# Tuning an antibody Fv against a DUF4367 protein

The surface covered on this target, a DUF4367 domain-containing protein from Qingrenia yutianensis, ran from its N-terminal segment across a face of beta strands to the neighbouring loops. It mixed aromatic and aliphatic side chains with charged ones.

Target: MQIPNPLVEYKTVDEAKNTLSFDAPVPTFVPDGYKIDYVGTIAGETLQIFYKNGKNEIVFRAAKGSDDISGDYNVYKNTKTVSVNGTDAKYRENVETSGAVWTKDGLTFSVYADTVISEKDASDIIASVK

Starting Fv: VH: EVQLQQSGPVLVKPGASVKISCKASGYTFTDYYMHWVRQSNGKSLEWIGRIYPSSDHTSYKHNFKDKASLTVDKSSSTAYMELHSLTSEDSAVYYCARDYFEYWGQGTTLTVSS VL: QAVVTQESALTTSPGETVTLTCRSSTGAINENTQLNWVQEKPDHLFTGLIAGFNIRFPGVPARFSGSLIGDKAALTITGAQTEDEAIYFCALGSLFNWVFGGGTKLTVL

Folding the sequences together gives this model.
């Protein structure tokens, strides 16, 4: 007997989106050098996209609800609210990692990087989620 | 029966690179992450990284990004970890472990000595 | 970085119920947290016990159970046996990191 793996990988973003009970918006902008490395779902409920540039990663997640779904347990030194096209997002960073969480139209989103990406790049990712 | 069989102990000089293997059997190799973990002085467990064999997707702990490179050979159901630029601080027992840490290899002792 | 804290040592007797805990410095451990329990027996024999908060791996005795107690994860051994003497680690997963606790040495006398 094996423990169920909640992660299901798909070949394309559209294939992953088609398995969800909601129409998941996705980023159309990522910083230079980042390419999609992995697309999947978590527990059939959360869209997850990994973007990779060398060994650096950016992870996008989208799900129904308003909870923080980022899986991000880092301690952050700096936290601020950024306003992107009328939507408030909580931007946060420490010396090694950064991210943002926000809600819109009954959906909750996160972006999380294993490097410190600029507030401008974070805002551009958030603005690009459609 | 799930088994993870690791390569034997290694003694090397500082500055060397080594490659440790972990051969999996008893399950579908491509369905599960393979993790790598080390234990120094028999106390602290440190997560190094993981690889998803189906897609070669890797993630590394920040401080191991320049130290470790994870690969797989799907045809032999074998995971590999290459460790670079070794120092005495890298002396430890290194383990592969499946997905939820339910199955572990027997460990590979690495000794880095001048 | 998260710090995962466990009791360093606990002593129990055969037949007693003992509970080991695991807490994170970054916040509550809840049902959305990737948390696993691992047992180390002598000669570095590591095996998994629990995934999530209550899924036992195959072959793990029913006396082992996992739960959430307040903001912590707990491993309870109901009716401890002498063979349960071991070191018990919890592992907390995040996107780019897994953090192990320091381990609890359980002595059964």
């Amino acid at each position: 007997m094996q423990i169920p793996n909640p992660l299901v990988e798909y070949k394309t973003v559209d294939e992953a989106k088609n398995t969800l009970s909601f129409d998941a918006p996705v980023p159309t902008f990522v910083p230079d050098g980042y390419k999609i490395d992995y697309v999947g779902t978590i527990a059939g409920e959360t869209l997850q996209i990994f973007y990779k540039n060398g060994k650096n990663e950016i992870v996008f997640r989208a799900a129904k609800g308003s909870d923080d779904i980022s899986g991000d347990y880092n301690v952050y030194k700096n936290t601020k609210t950024v306003s992107v096209n009328g939507t408030d997002a909580k931007y946060r960073e420490n010396v090694e990692t950064s991210g943002a969480v926000w809600t819109k139209d009954g959906l909750t989103f996160s972006v999380y990087a294993d490097t410190v990406i600029s507030e401008k790049d974070a805002s551009d990712i958030i603005a690009s989620v459609k | 029966e799930v088994q993870l069989q690791q390569s034997g102990p290694v003694l090397v000089k500082p500055g060397a690179s080594v490659k440790i293997s972990c051969k999996a059997s008893g399950y579908t190799f491509t369905d599960y992450y393979m993790h790598w973990v080390r234990q120094s002085n028999g106390k602290s467990l440190e997560w190094i990284g993981r690889i998803y064999p189906s897609s070669d997707h890797t993630s590394y702990k920040h401080n191991f990004k320049d130290k470790a490179s994870l690969t797989v050979d799907k045809s032999s159901s074998t995971a590999y970890m290459e460790l670079h630029s070794l120092t005495s601080e890298d002396s430890a027992v290194y383990y592969c472990a499946r997905d939820y840490f339910e199955y572990w290899g027997q460990g590979t002792t690495l000794t880095v000595s001048s | 970085q998260a710090v995962v804290t466990q009791e360093s040592a606990l002593t129990t007797s055969p037949g007693e119920t003992v509970t080991l805990t695991c807490r994170s410095s970054t916040g509550a451990i809840n049902e959305n947290t990737q948390l696993n329990w691992v047992q180390e027996k002598p000669d570095h024999l590591f095996t998994g016990l629990i995934a999530g908060f209550n899924i036992r791996f195959p072959g793990v005795p029913a006396r082992f159970s996992g739960s959430l107690i307040g903001d912590k994860a707990a491993l309870t051994i109901t009716g401890a046996q002498t063979e349960d003497e071991a070191i018990y680690f919890c592992a907390l997963g995040s996107l780019f990191n897994w953090v192990f606790g320091g381990g609890t040495k359980l002595t059964v006398l």

Numbering is sequential along each chain and follows no antibody scheme. All structures and binding effects here were computed, not measured, and may be mistaken. Each step was made on the incumbent, the best design up to that point.

## 1. Heavy-chain S59W/Y100T

Heavy-chain S59W/Y100T was predicted to weaken binding and was dropped. Heavy-chain Ser59 had hydrogen-bonded to target Glu57, while heavy-chain Tyr100 had rested against target Ile3 and bonded to the Pro4 backbone. The mutant could not be placed reliably, so its contacts were unknown.

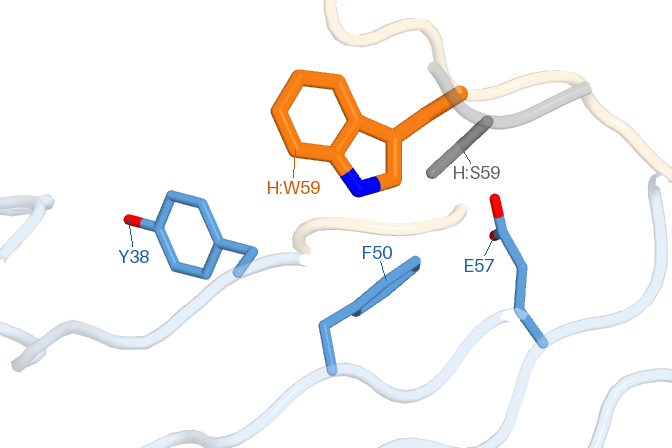
Heavy-chain S59W, with the old side chain gray, the new one orange, and target Tyr38, Phe50 and Glu57 blue. Dashes in these pictures mark polar contacts in a single prediction; some don't hold up in repeat predictions, and the text doesn't count them.

## 2. Heavy-chain S59I, light-chain F57G/F96Q

With heavy-chain S59I and light-chain F57G/F96Q, predicted affinity fell. These removed the hydroxyl bonded to target Glu57 and two rings, one against target Ile3 and one against the patch around Val59 and Tyr112. No dependable complex emerged, and any of those losses could have mattered.

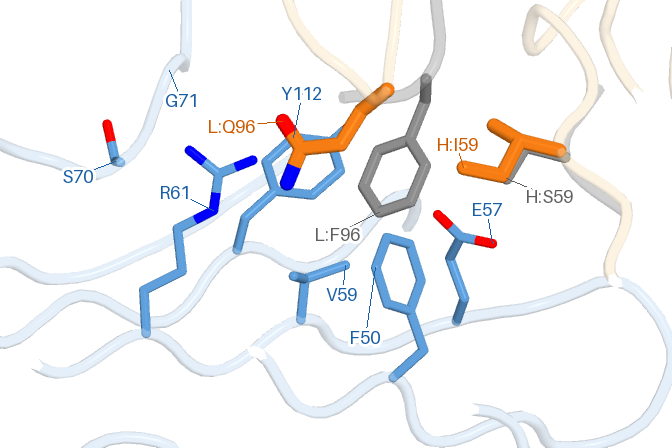
Light-chain F96Q and heavy-chain S59I near target Phe50, Glu57, Val59 and Tyr112.

## 3. Light-chain F96Y

Light-chain F96Y alone was expected to hurt. The phenylalanine had contacted target Glu57, Val59 and Tyr112 through Asp114. Tyrosine adds only a hydroxyl, so this site may lack room or a partner for one, though the mutant's placement was too uncertain to tell.

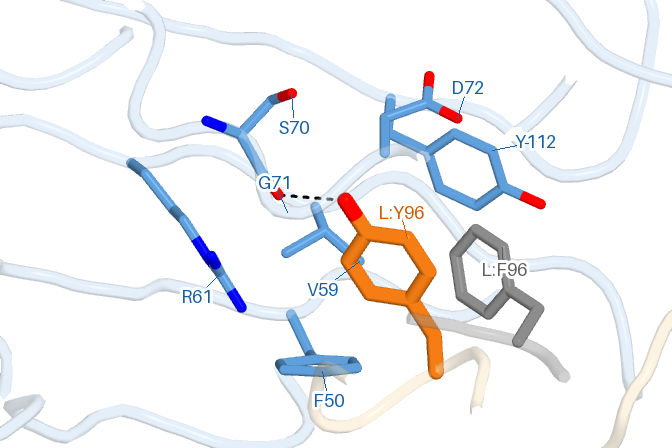
Light-chain F96Y with target Phe50, Val59 and Tyr112.

## 4. Light-chain R56V/G93F/L95H

Light-chain R56V/G93F/L95H was expected to reduce affinity sharply. In that chain, Arg56 had no stable partner, Gly93 grazed target Tyr73, and Leu95 lay against target Val59 and Tyr112. Polar histidine or bulky phenylalanine might have disrupted the fit, but there was no trustworthy model to check.

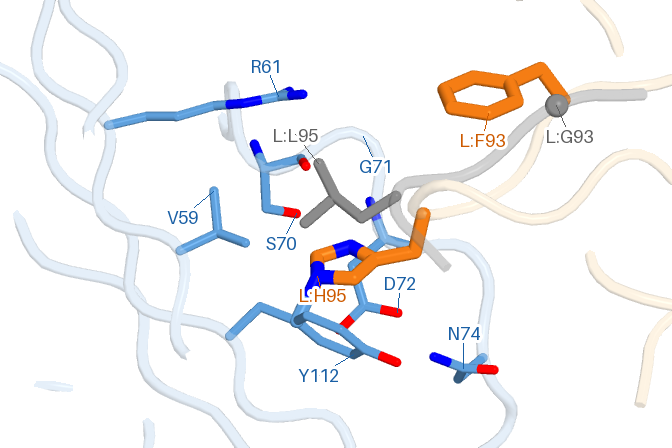
Light-chain G93F/L95H with target Val59, Gly71 and Tyr112.

## 5. Heavy-chain Y32S/H57I, light-chain T33W

Heavy-chain Y32S/H57I plus light-chain T33W was predicted to weaken binding greatly. Heavy-chain Tyr32 had hydrogen-bonded to target Gln2, and heavy-chain His57 to target Asp37 while leaning on Tyr38 and Phe50. Isoleucine cannot make that side-chain bond. Light-chain Thr33 had only brushed target Tyr73. With no reliable structure, the cause stayed open.

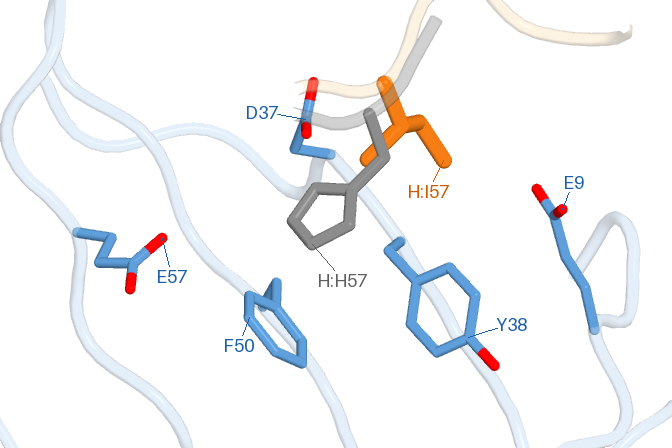
Heavy-chain H57I facing target Asp37, Tyr38 and Phe50.

## 6. Heavy-chain Y52S/Y100W

Heavy-chain Y52S/Y100W was expected to reduce affinity. Serine gave up the packing against target Tyr38, and tryptophan lay on target Asn5 and Pro6 instead of engaging Ile3 and Pro4. New hydrogen bonds elsewhere, to target Glu9 and Asn5, apparently did not compensate.

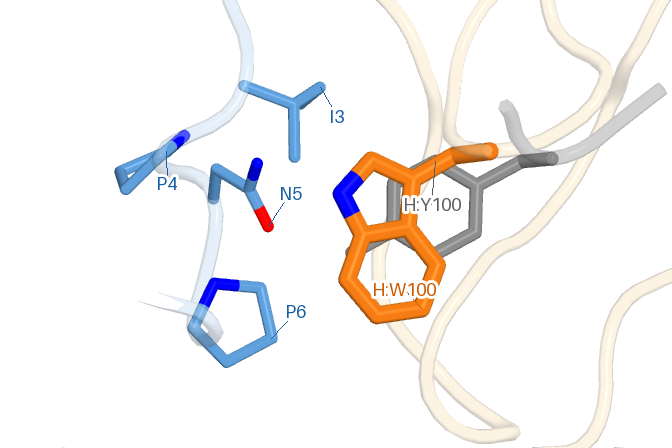
Heavy-chain Y100W beside target Ile3 through Pro6.

## 7. Heavy-chain Y33W, light-chain S94G

Heavy-chain Y33W with light-chain S94G left predicted affinity about level, so the starting design remained the incumbent. Tryptophan covered target Leu7, as tyrosine had. Glycine lost the contact with target Tyr73, perhaps offset by gains such as a hydrogen bond from heavy-chain His57 to target Glu57.

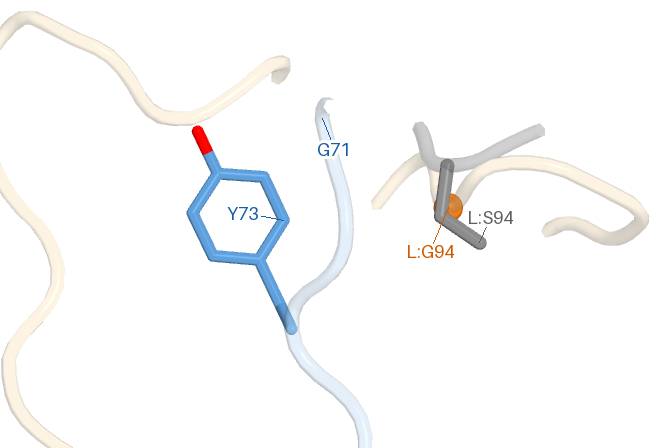
Light-chain S94G with target Gly71 and Tyr73.

## 8. Heavy-chain D99Q

Heavy-chain D99Q was predicted to strengthen binding and became the incumbent. Aspartate had made no lasting contact, whereas glutamine hydrogen-bonded to target Asn5. Its longer, neutral side chain can both donate and accept, which probably suited that amide. Heavy-chain Tyr32 also settled against target Asn5, although heavy-chain Tyr100 loosened from target Ile3.

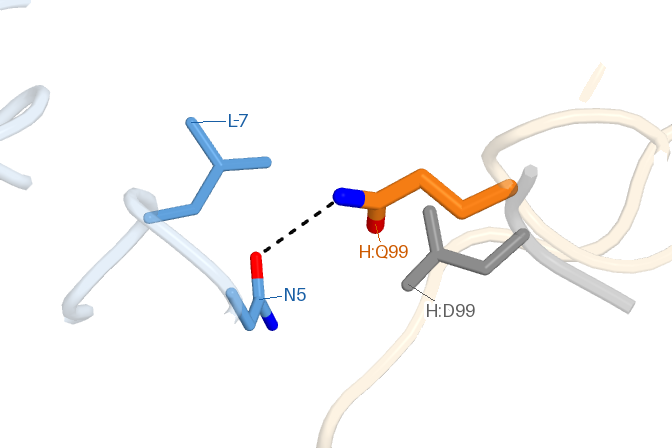
Heavy-chain D99Q with target Asn5 and Leu7.

## 9. Heavy-chain Y32L/Y100N

Heavy-chain Y32L/Y100N was expected to hurt and was discarded. Leucine stayed against target Asn5 but lost the hydrogen bond to Gln2. Asparagine merely grazed target Ile3, where the ring had skimmed Ile3 through Pro6. Heavy-chain contacts with target Tyr38 and Glu9 were also lost.

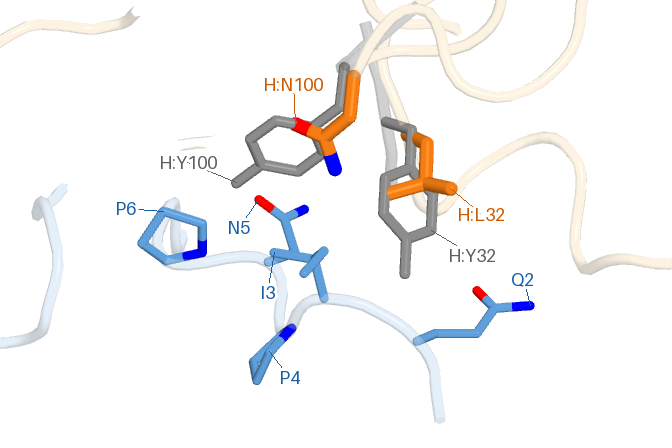
Heavy-chain Y32L/Y100N along target Gln2 through Pro6.

## 10. Heavy-chain Y52L/Y100F

After heavy-chain Y52L/Y100F, predicted affinity rose, and both mutations were kept. Leucine retained the packing on target Tyr38 but not Glu9, and phenylalanine skimmed the same stretch as before. The contacts did not explain the gain.

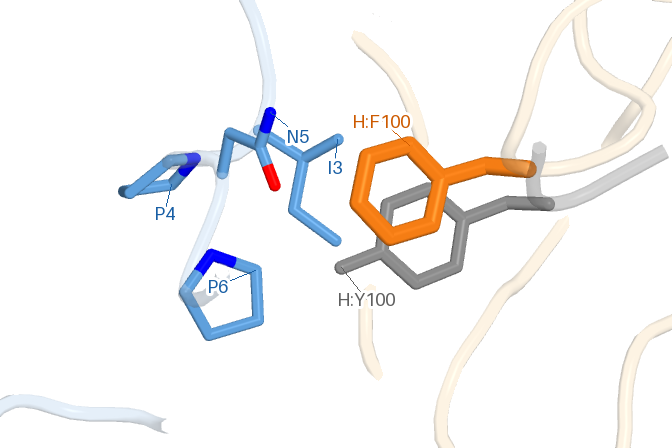
Heavy-chain Y100F beside target Ile3 through Pro6.

## 11. Heavy-chain L52M, light-chain S94L

Heavy-chain L52M and light-chain S94L were expected to make little difference, and the incumbent stood. Methionine lost the packing against target Tyr38, while the new leucine sat more closely on target Tyr73. The two effects may have cancelled.

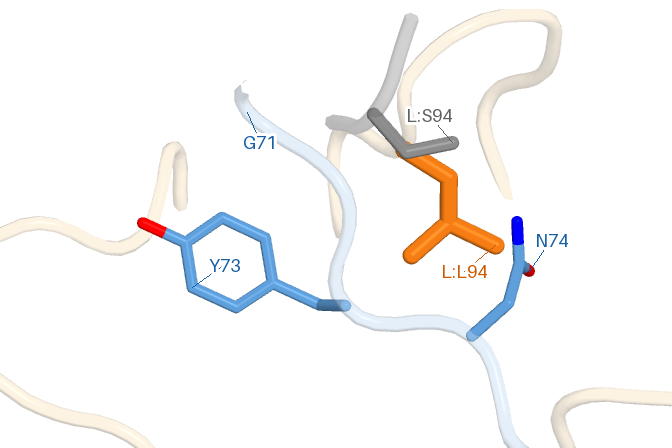
Light-chain S94L with target Gly71, Tyr73 and Asn74.

## 12. Heavy-chain H57A, light-chain S94T/F96M

With heavy-chain H57A and light-chain S94T/F96M, predicted affinity fell steeply. Alanine lost histidine's hydrogen bond to target Asp37 and its packing against Tyr38 and Phe50. Methionine reached target Phe50 but let go of Thr97, Ala113 and Asp114, while threonine met target Gly71. Losing either ring could have driven the drop.

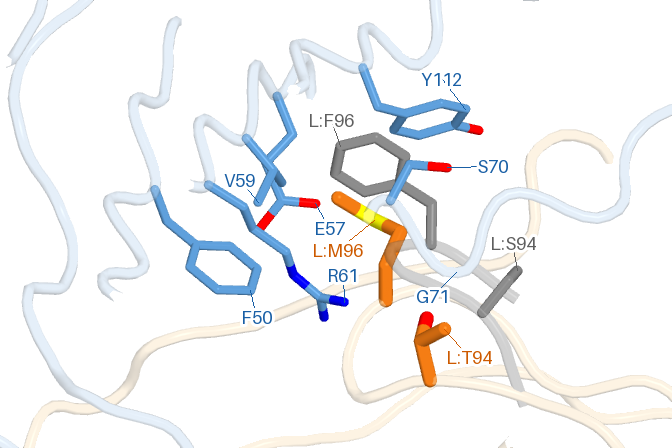
Light-chain S94T/F96M near target Phe50, Val59, Gly71 and Tyr112, with the old binder overlaid on the new pose.

## 13. Heavy-chain T58S/E102D, light-chain G93Q

Heavy-chain T58S/E102D with light-chain G93Q was expected to enhance affinity and was carried forward. Serine preserved threonine's hydrogen bonds to target Lys52, aspartate found no steady partner, and glutamine only brushed target Gly71 and Tyr73. The benefit may have been indirect, since heavy-chain Tyr32 and His57 gained hydrogen bonds to target Gln2 and Glu57, respectively.

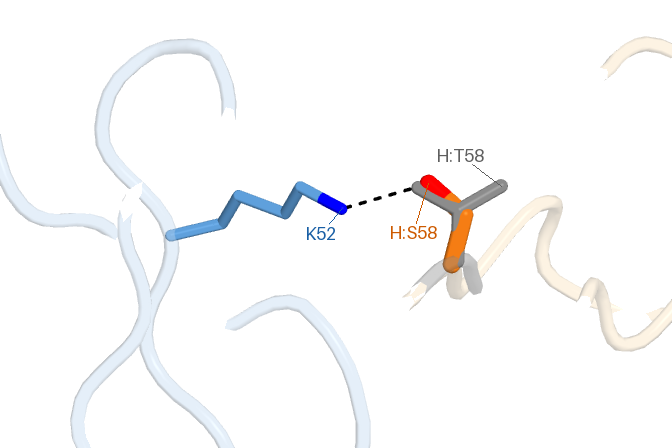
Heavy-chain T58S with target Lys52.

## 14. Heavy-chain Y32L/Y33F, light-chain F57V

Heavy-chain Y32L/Y33F plus light-chain F57V was expected to help and became the incumbent. Phenylalanine still covered target Leu7, but leucine lost the bond to target Gln2 and valine scarcely reached Ile3. Heavy-chain Asp102 and light-chain Ala51 now pressed against target Ile3, so repacking may have contributed. Y32L had also appeared in step 9, and neither combination revealed its own effect.

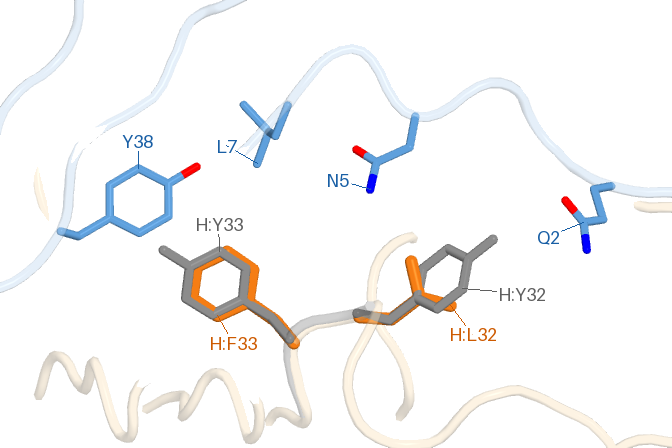
Heavy-chain Y32L/Y33F with target Gln2, Asn5, Leu7 and Tyr38.

## The resulting design

The step 14 design was the overall best, predicted to bind far more strongly than the start. It carried heavy-chain Y32L/Y33F/Y52L/T58S/D99Q/Y100F/E102D and light-chain F57V/G93Q.

Final Fv: VH: EVQLQQSGPVLVKPGASVKISCKASGYTFTDLFMHWVRQSNGKSLEWIGRILPSSDHSSYKHNFKDKASLTVDKSSSTAYMELHSLTSEDSAVYYCARQFFDYWGQGTTLTVSS VL: QAVVTQESALTTSPGETVTLTCRSSTGAINENTQLNWVQEKPDHLFTGLIAGFNIRVPGVPARFSGSLIGDKAALTITGAQTEDEAIYFCALQSLFNWVFGGGTKLTVL

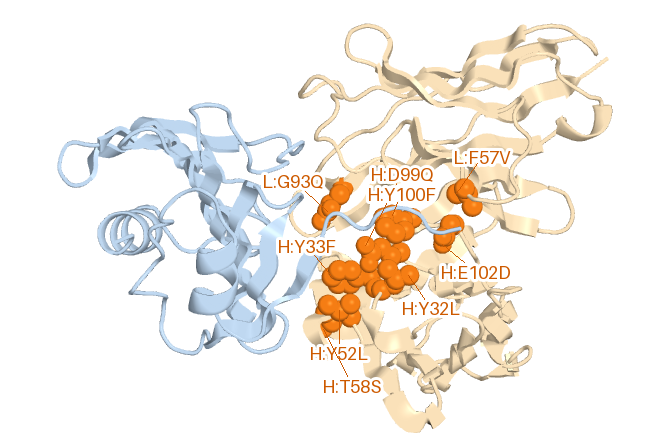
The final complex, with the target pale blue, the binder pale orange and the mutated side chains as orange spheres.

## What this target wants

On the strands, the predictions favored light-chain Phe96 and Leu95 around target Tyr112, and heavy-chain His57 for combining a hydrogen bond to target Asp37 with aromatic packing. Small hydroxyl residues at heavy-chain 58 and 59 served target Lys52 and Glu57, while hydrophobic ones at heavy-chain 33 and 52 covered target Leu7 and Tyr38.

At the N-terminal segment, they favored glutamine at heavy-chain 99 for target Asn5, with phenylalanine beside it at 100. In the loops, light-chain Thr26 held target Tyr73 and heavy-chain Lys65 formed a salt bridge with target Asp114, though neither was varied.

The predictions argued against tyrosine at light-chain 96. Less certainly, because the mutations came in groups, they disfavored replacing heavy-chain His57 or light-chain Leu95, enlarging heavy-chain Ser59, and putting small polar residues at heavy-chain 100.